Side-chain replacements in a minibinder against molybdopterin synthase sulfur carrier subunit

The target is a bacterial molybdopterin synthase sulfur carrier subunit.

Target sequence: MSKSSISVTVKLFAAFQEAYGVSELTLEFPQETTVSQVLEHSIAQYPQLEHWRDRTRFGLNLEFVSPDTLLQDGDEVVLIPPVSGG

Starting binder sequence: NNLKLSKKDEKESEKLKKIIIKKLKKAFKKYGLNQKRLKRYISILKKKKYSAKKAKKALRIADKLISMMEAGEYENPEAYAADWDFFEWALKQ

Co-folded model of the target and the binder:
């Protein structure tokens, strides 16, 4: 049976860290999930983060990436809002 | 995990660190960026042992951030704070 989900680590800064209450967490997503869908997951859980939707940069495995970049199992995702914690 | 580096890898890593430090000093002066941040980044770069691969990634992040400032993507230095926090976190990894 092929693996149907991937596991990624998400590093959280600023407003994301404040919303979740942690600096890092592990999430599971389907195959073919993009890095921007990690942001949408966060907004679905903490709707106040919608404010940052269009201004968040994405890090993947210590590199800046486009929002459309596909995730792979074991990836490290970083959500980078424009301001580090208030 | 212990970081195991060949002599060649260590030499290349140290060369890359010097390039990063030079670029950071120039950019922080040119754009009036926070000197406390600069001191922290230089300290981390001098103290930590890096593979050449890791040093190359750090250089790419620094180059991207500097390029964004040169292109005028942000109107003030504080708009970049989270991007530079990401850089610092990456240096510590």
């Amino acid at each position: 049976m092929s693996k149907s989900s991937i596991s990624v680590t998400v590093k959280l800064f600023a407003a994301f860290q404040e919303a979740y209450g942690v600096s890092e967490l592990t999430l599971e997503f389907p195959q073919e999930t993009t890095v921007s869908q990690v942001l949408e997951h966060s907004i679905a859980q903490y709707p106040q983060l919608e404010h940052w939707r269009d201004r968040t940069r994405f890090g993947l495995n210590l590199e800046f990436v486009s929002p459309d970049t596909l995730l792979q199992d074991g990836d490290e995702v970083v959500l980078i809002p424009p301001v580090s914690g208030g | 995990n212990n970081l195991k580096l060949s002599k060649k890898d260590e030499k290349e890593s140290e060369k890359l660190k010097k390039i990063i430090i030079k670029k950071l000093k120039k950019a922080f002066k040119k754009y009036g960026l926070n000197q406390k941040r600069l001191k922290r980044y230089i300290s981390i770069l001098k103290k930590k042992k890096y593979s050449a691969k890791k040093a190359k990634k750090a250089l790419r992040i620094a180059d991207k951030l500097i390029s964004m400032m040169e292109a005028g993507e942000y109107e003030n230095p504080e708009a970049y704070a989270a991007d530079w926090d990401f850089f610092e976190w990456a240096l510590k990894q």

All structures and effects on binding described here come from computation, not from experiment.

(1) Bearing the replacement R to F at position 37, the binder is predicted to bind the target with about unchanged strength. This position lies in helix 2, where neither arginine nor phenylalanine makes steady contact with the target, which probably explains why trading a charge for an aromatic ring matters so little. The starting design remains the template, the best design so far and the basis of the next mutant.

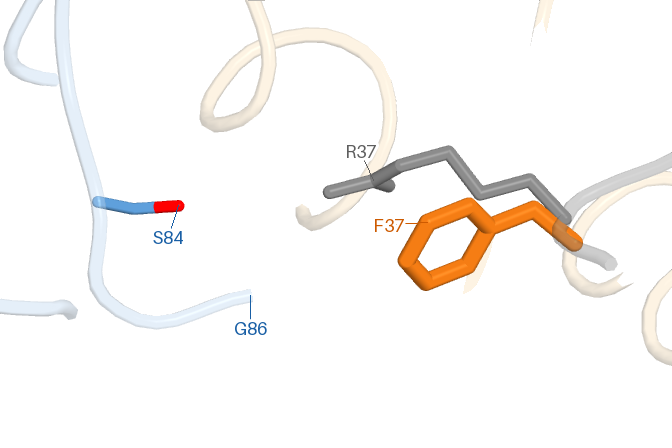
R to F at binder position 37, with the old side chain in gray, the new one in orange and target S84 and G86 in blue. Each close-up shows one of several predicted models, with close polar atoms joined by dashes; the discussion ignores those that don't recur across predictions.

(2) F to L at position 86 leaves the design a weaker binder in the prediction. In the template, F86 projects from helix 4 onto a largely hydrophobic patch formed by target G59, L62, F64, V78 and I80. The mutant cannot be placed reliably on the target, so its contacts are unknown, but leucine may be too small to cover the same surface. F86 is retained.

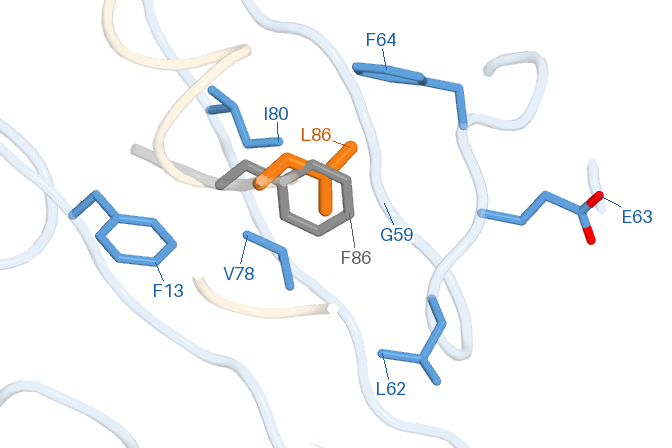
F to L at binder position 86, with target residues including G59, L62, F64, V78 and I80.

(3) If I to V at position 61 is introduced, binding is expected to improve. In helix 3, the isoleucine rests against target L62, whereas the valine meets target F64. Binder F86 gains contact with target E63 and binder A90 with target L62, while binder A82 leaves target P82. Removing a methyl group may let the helices settle differently against the target. This mutant becomes the template.

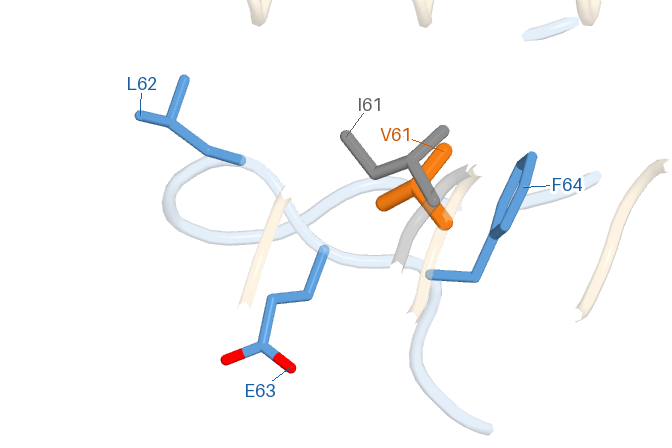
I to V at binder position 61, with target L62, E63 and F64.

(4) Should K to Q at position 57 be adopted, the target is predicted to be held about equally tightly. Binder K57, in helix 3, hydrogen-bonds to the backbone of target N61 and lies against target E63. Glutamine only grazes target N61, L62 and E63, and binder A82, F86 and A90 lose their respective contacts with target V83, E63 and L62. These losses do not explain the neutral outcome. The template keeps K57.

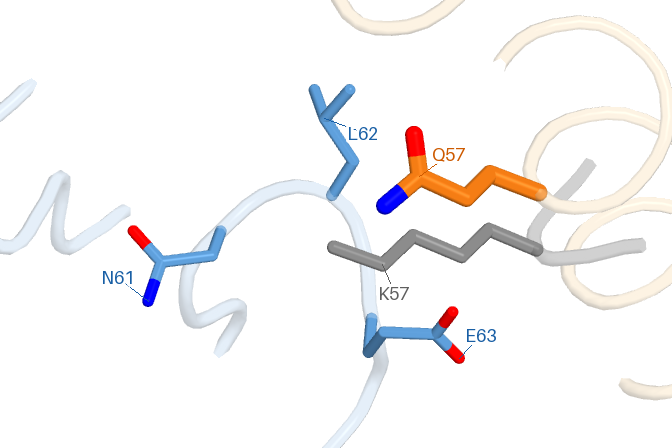
K to Q at binder position 57, with target N61, L62 and E63.

(5) The mutant with K to H at position 57 is predicted to be far less able to bind the target. No dependable bound structure emerges to compare with the lysine's contacts at target N61 and E63. Since glutamine is tolerated, loss of charge alone is an unlikely cause, and the shorter, stiffer histidine may simply fit poorly against this target loop. The template is unchanged.

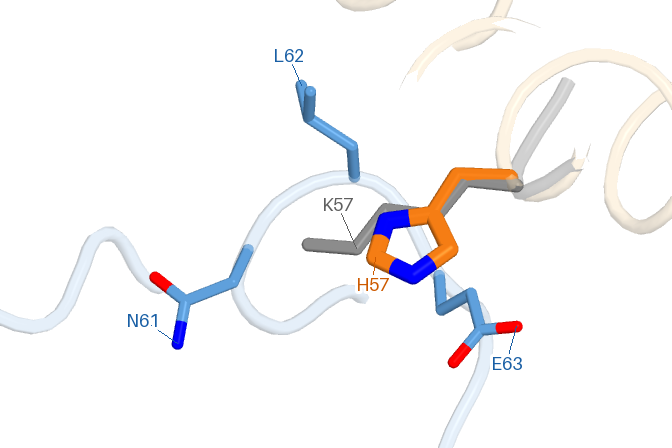
K to H at binder position 57, with target N61, L62 and E63.

(6) Bearing K to R at position 57 and D to S at position 85, the binder is computed to bind much less strongly. In the template, K57 hydrogen-bonds to the backbone of target N61, and D85, in helix 4, to target S84. Arginine keeps the positive charge with a bulkier tip, while serine is shorter than aspartate and uncharged. The mutant's placement is uncertain, and the loss cannot be assigned to either replacement. Neither is kept.

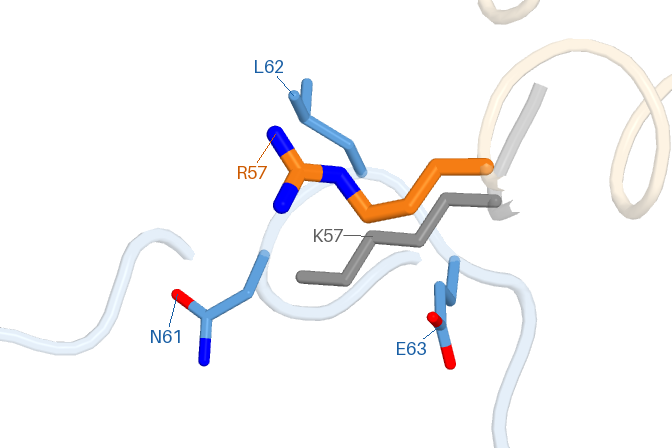
K to R at binder position 57, with target N61, L62 and E63.

(7) W to Y at position 89 makes the design a stronger binder in the prediction. The tryptophan, in helix 4, lies against target K11, F13, L62, E76 and V78. Tyrosine preserves all but the V78 contact and adds a hydrogen bond to target E76, while binder A82 loses its packing against target V83. A ring tipped with a hydroxyl appears to suit this mix of hydrophobic and charged residues. Y89 enters the template.

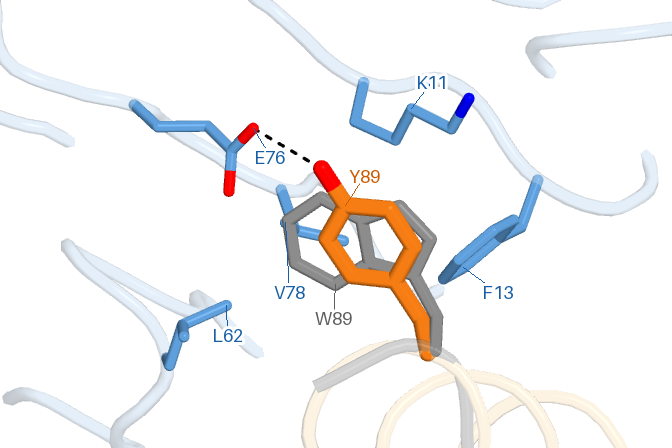
W to Y at binder position 89, with target K11, F13, L62, E76 and V78.

(8) If K to L at position 54 and A to T at position 82 are introduced together, predicted binding improves. In helix 3, K54 has no steady target contact, and leucine only brushes target L62. In helix 4, A82 lightly touches target I80, P81 and V83, whereas threonine hydrogen-bonds to the backbone of target P81. That bond is a plausible contributor, although neither replacement is tested alone. Both are carried forward.

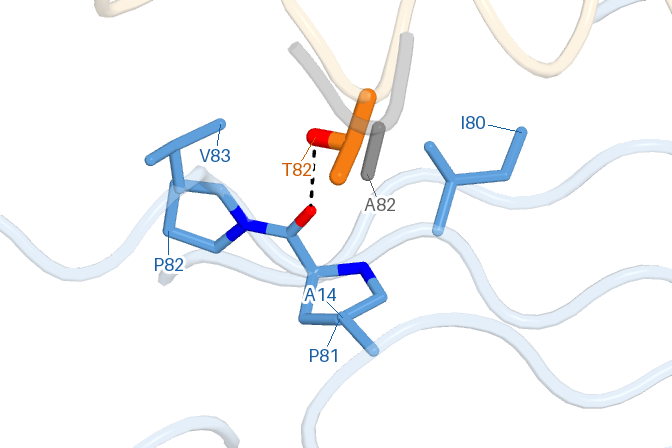
A to T at binder position 82, with target A14, I80, P81, P82 and V83.

(9) Should Y to L at position 89 be adopted, the target is expected to be held more weakly. Leucine still reaches target K11 but gives up the tyrosine's packing against target F13, L62 and E76, along with the hydrogen bond to E76. Taken with the tryptophan result, this suggests that the site favors aromatic reach combined with a well-placed polar group. The template keeps Y89.

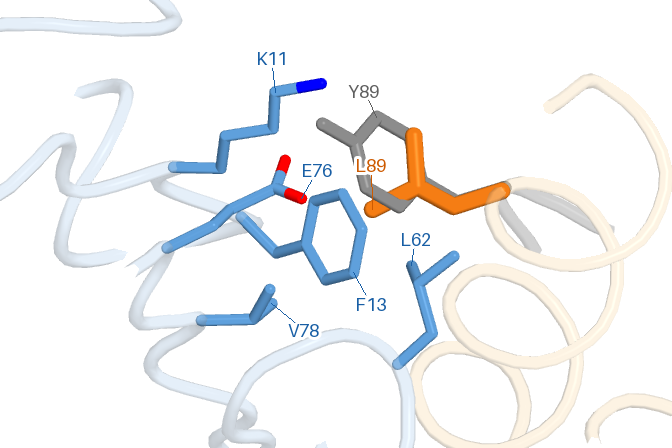
Y to L at binder position 89, with target K11, F13, L62, E76 and V78.

(10) The mutant with A to V at position 90 is predicted to be better able to bind the target. Both side chains sit in helix 4 against target L62, and no contact changes elsewhere. The branched valine presumably fills the space beside that leucine more completely and buries more nonpolar surface. V90 joins the template.

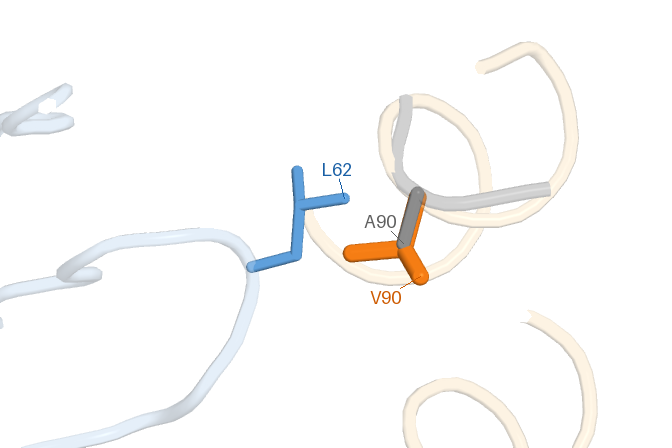
A to V at binder position 90, with target L62.

(11) Bearing K to I at position 64 and A to G at position 79, the binder has about the same computed binding strength. In helix 3, isoleucine leans on target F64 as the lysine does. In helix 4, A79 has no steady contact in this template, and glycine only skims target P82. Binder Y74 gains a hydrogen bond to target R57, while binder A81 loses contact with target V83. The effects may be small or may cancel, and neither replacement is kept.

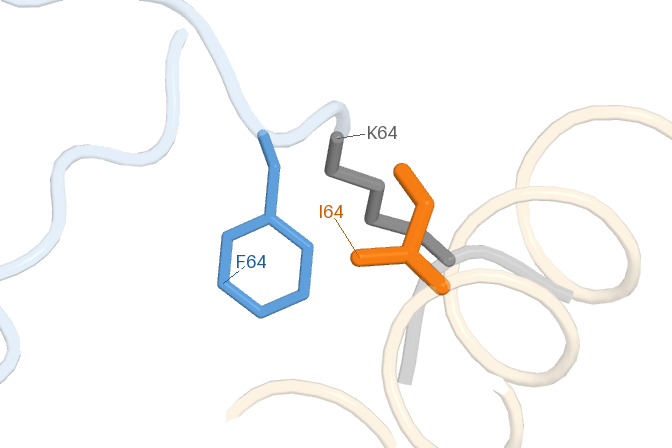
K to I at binder position 64, with target F64.

(12) D to A at position 83 yields a stronger binder in the prediction. The aspartate, in helix 4, forms a salt bridge with target R57, whereas alanine makes only glancing contact with target F64 and I80. Binder Y74 now hydrogen-bonds to the backbone of target R55 and rests on target P82. These gains, perhaps with the removal of a charge from beside hydrophobic residues, appear to outweigh the lost salt bridge. This mutant becomes the template.

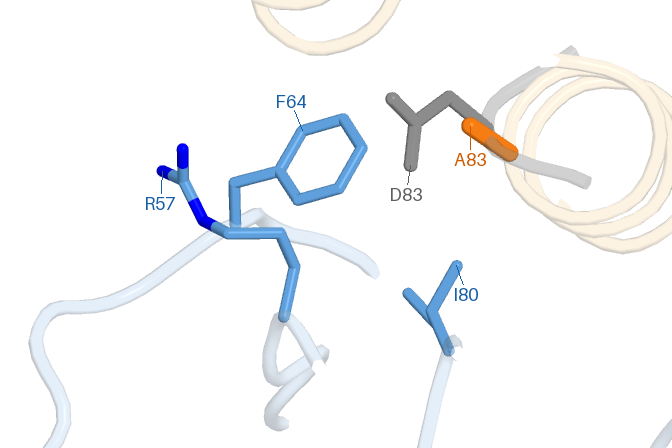
D to A at binder position 83, with target R57, F64 and I80.

(13) If A to L at position 79 is introduced, binding is expected to weaken. In the current template, the backbone of A79 hydrogen-bonds to that of target V83. Leucine lacks this bond and scarcely reaches target P82 and V83. The hydrogen bonds from binder Y74 and T82 to the target backbone at R55 and P81 also disappear, suggesting that the larger side chain hinders close approach. A79 is retained.

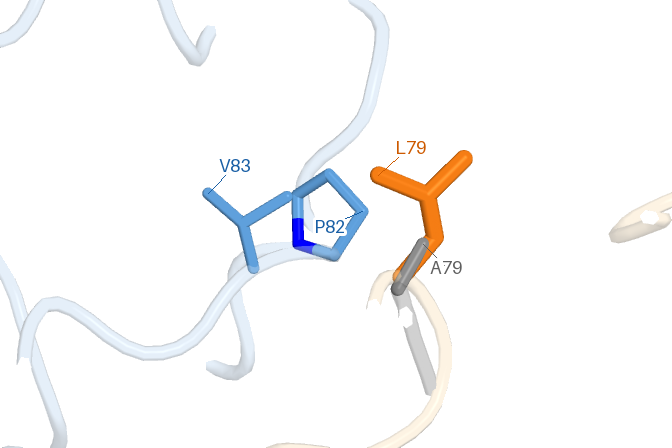
A to L at binder position 79, with target P82 and V83.

(14) Should A to F at position 79 be adopted, the target is predicted to be held more weakly. Phenylalanine lies against target R57, and binder E78 gains contact with target V83, but the backbone bond to V83 is lost. Binder Y74 also parts from target R55 and P82, and binder T82 from target F13. As with leucine, added bulk seems to cost more in neighboring contacts than it supplies. The template is unchanged.

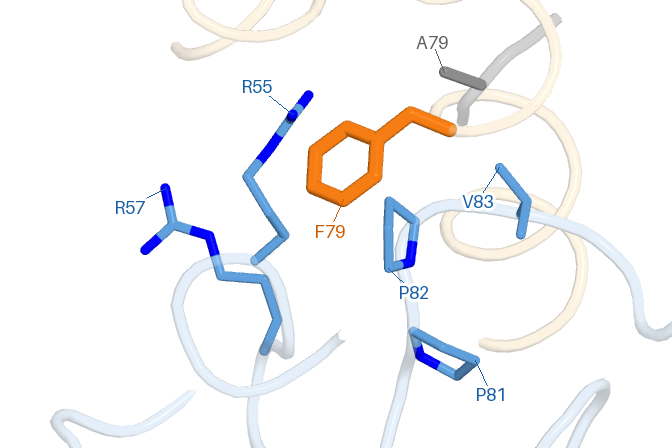
A to F at binder position 79, with target R55, R57, P81, P82 and V83.

(15) The mutant with Y to L at position 74 and A to I at position 79 is predicted to be less able to bind. From a binder loop, Y74 contacts target R55 and P82 and hydrogen-bonds to the R55 backbone, whereas leucine has no steady partner. Isoleucine meets target P82 but lacks the alanine's backbone bond to target V83. Either loss could contribute, and neither replacement is kept.

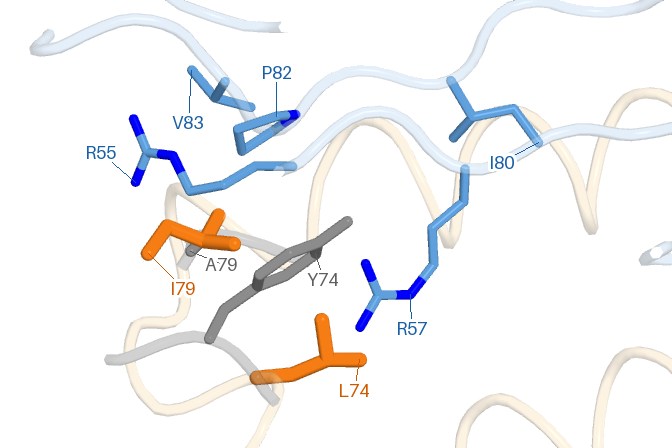
Y to L at binder position 74 and A to I at position 79, with target R55, R57, I80, P82 and V83.

(16) Bearing F to M at position 86, the binder is computed to bind far less strongly. Methionine keeps the contacts with target L62, E63, F64 and I80 but loses those with target G59 and V78, both in strands. Together with the leucine mutant, this suggests that hydrophobicity alone is insufficient and that the patch is better filled by a broad, rigid ring. F86 stays in the template.

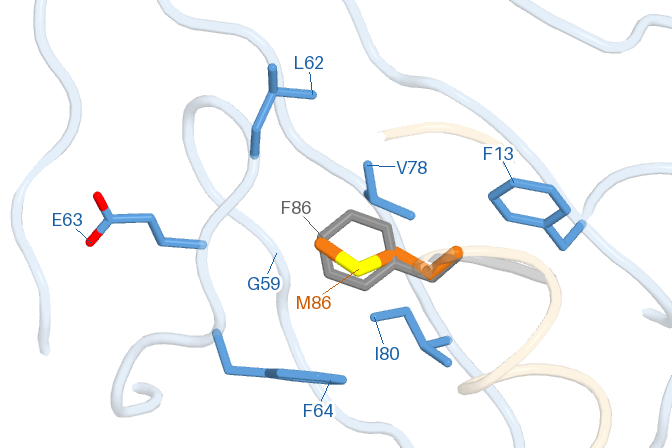
F to M at binder position 86, with target residues including G59, L62, F64, V78 and I80.

(17) K to Y at position 64 with E to L at position 78 leaves a much weaker binder in the prediction. Binder K64 rests on target F64, close to the like charge of target R57. Tyrosine contacts both and hydrogen-bonds to R57, which looks favorable locally. In helix 4, however, leucine loses the glutamate's light touch on target V83, and binder Y74 and T82 lose their bonds to the target backbone. These bonds may matter more, though the replacements' effects cannot be separated. Neither is kept.

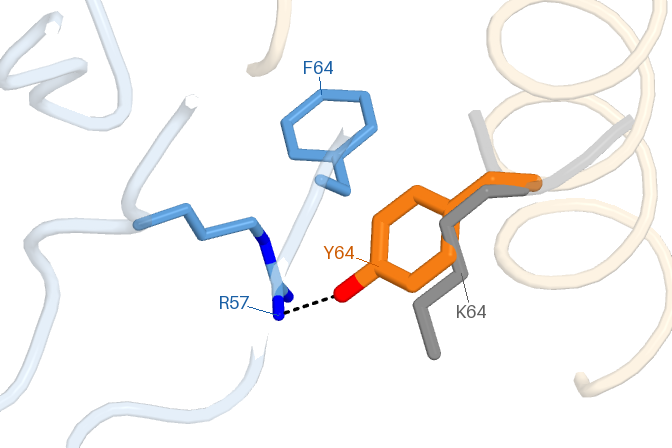
K to Y at binder position 64, with target R57 and F64.

(18) If M to D at position 68 and T to F at position 82 are introduced, predicted binding weakens greatly. In helix 3, aspartate keeps the methionine's contact with target R57 and adds a salt bridge, but binder E73 loses its own bridge to that arginine. Phenylalanine lies against target I80, P81 and S84 without the threonine's contact with target F13 or bond to the P81 backbone. Binder Y74 loses its bond to target R55 and binder F86 its contact with target E63, while binder K57 gains target L62. Either replacement may drive this rearrangement, and the template is unchanged.

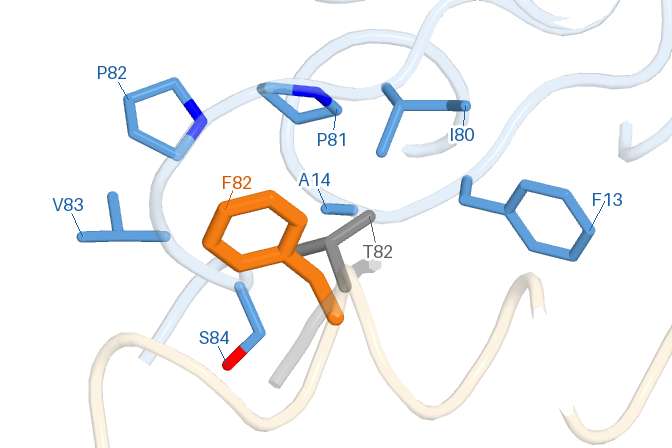
T to F at binder position 82, with target residues including F13, I80, P81 and S84.

(19) Should R to F at position 60 be adopted, the target is expected to be held more weakly. Binder R60, in helix 3, forms a salt bridge with target E63, whereas phenylalanine finds no steady contact. Binder K57 takes up a bridge to E63 and meets target L62, but this apparently does not compensate. R60 is retained.

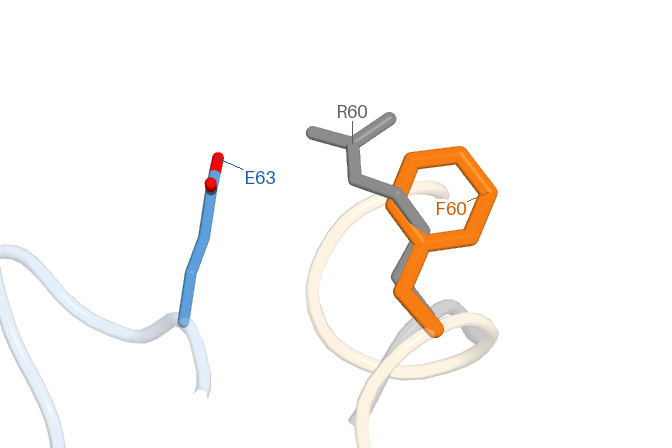
R to F at binder position 60, with target E63.

The best design is mutant 12, which is predicted to bind far more strongly than the start and has a confidently modelled interface. It carries K to L at position 54, I to V at 61, A to T at 82, D to A at 83, W to Y at 89 and A to V at 90.

Final binder sequence: NNLKLSKKDEKESEKLKKIIIKKLKKAFKKYGLNQKRLKRYISILKKKKYSAKLAKKALRVADKLISMMEAGEYENPEAYATAWDFFEYVLKQ

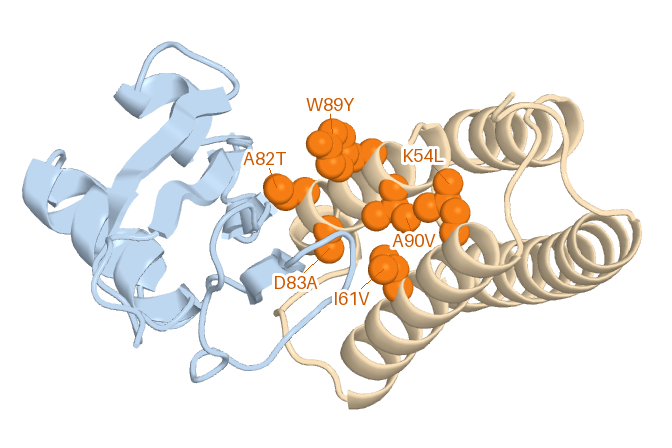
The final complex, with the target in pale blue, the binder in pale orange and side chains that differ from the start as orange spheres.

Against this target, the predictions favor an interface built on binder helices 3 and 4. Phenylalanine at binder position 86 covers the hydrophobic patch around target G59, F64 and V78, and tyrosine at position 89 combines aromatic packing with a hydrogen bond to target E76. Valines suit binder positions 61 and 90, beside target F64 and L62. Nearby, the predictions favor arginine at binder position 60, opposite target E63, and a flexible polar side chain, lysine or glutamine, at position 57. They also favor designs that keep hydrogen bonds from binder Y74, A79 and T82 to the target backbone, with alanine preferred to aspartate at position 83.

The binder replacements to avoid are leucine or methionine at 86, leucine at 89, histidine at 57, phenylalanine at 60 and bulky side chains at 79. New contacts with target R57 bring no predicted gain in mutants that also lose hydrogen bonds to the target backbone.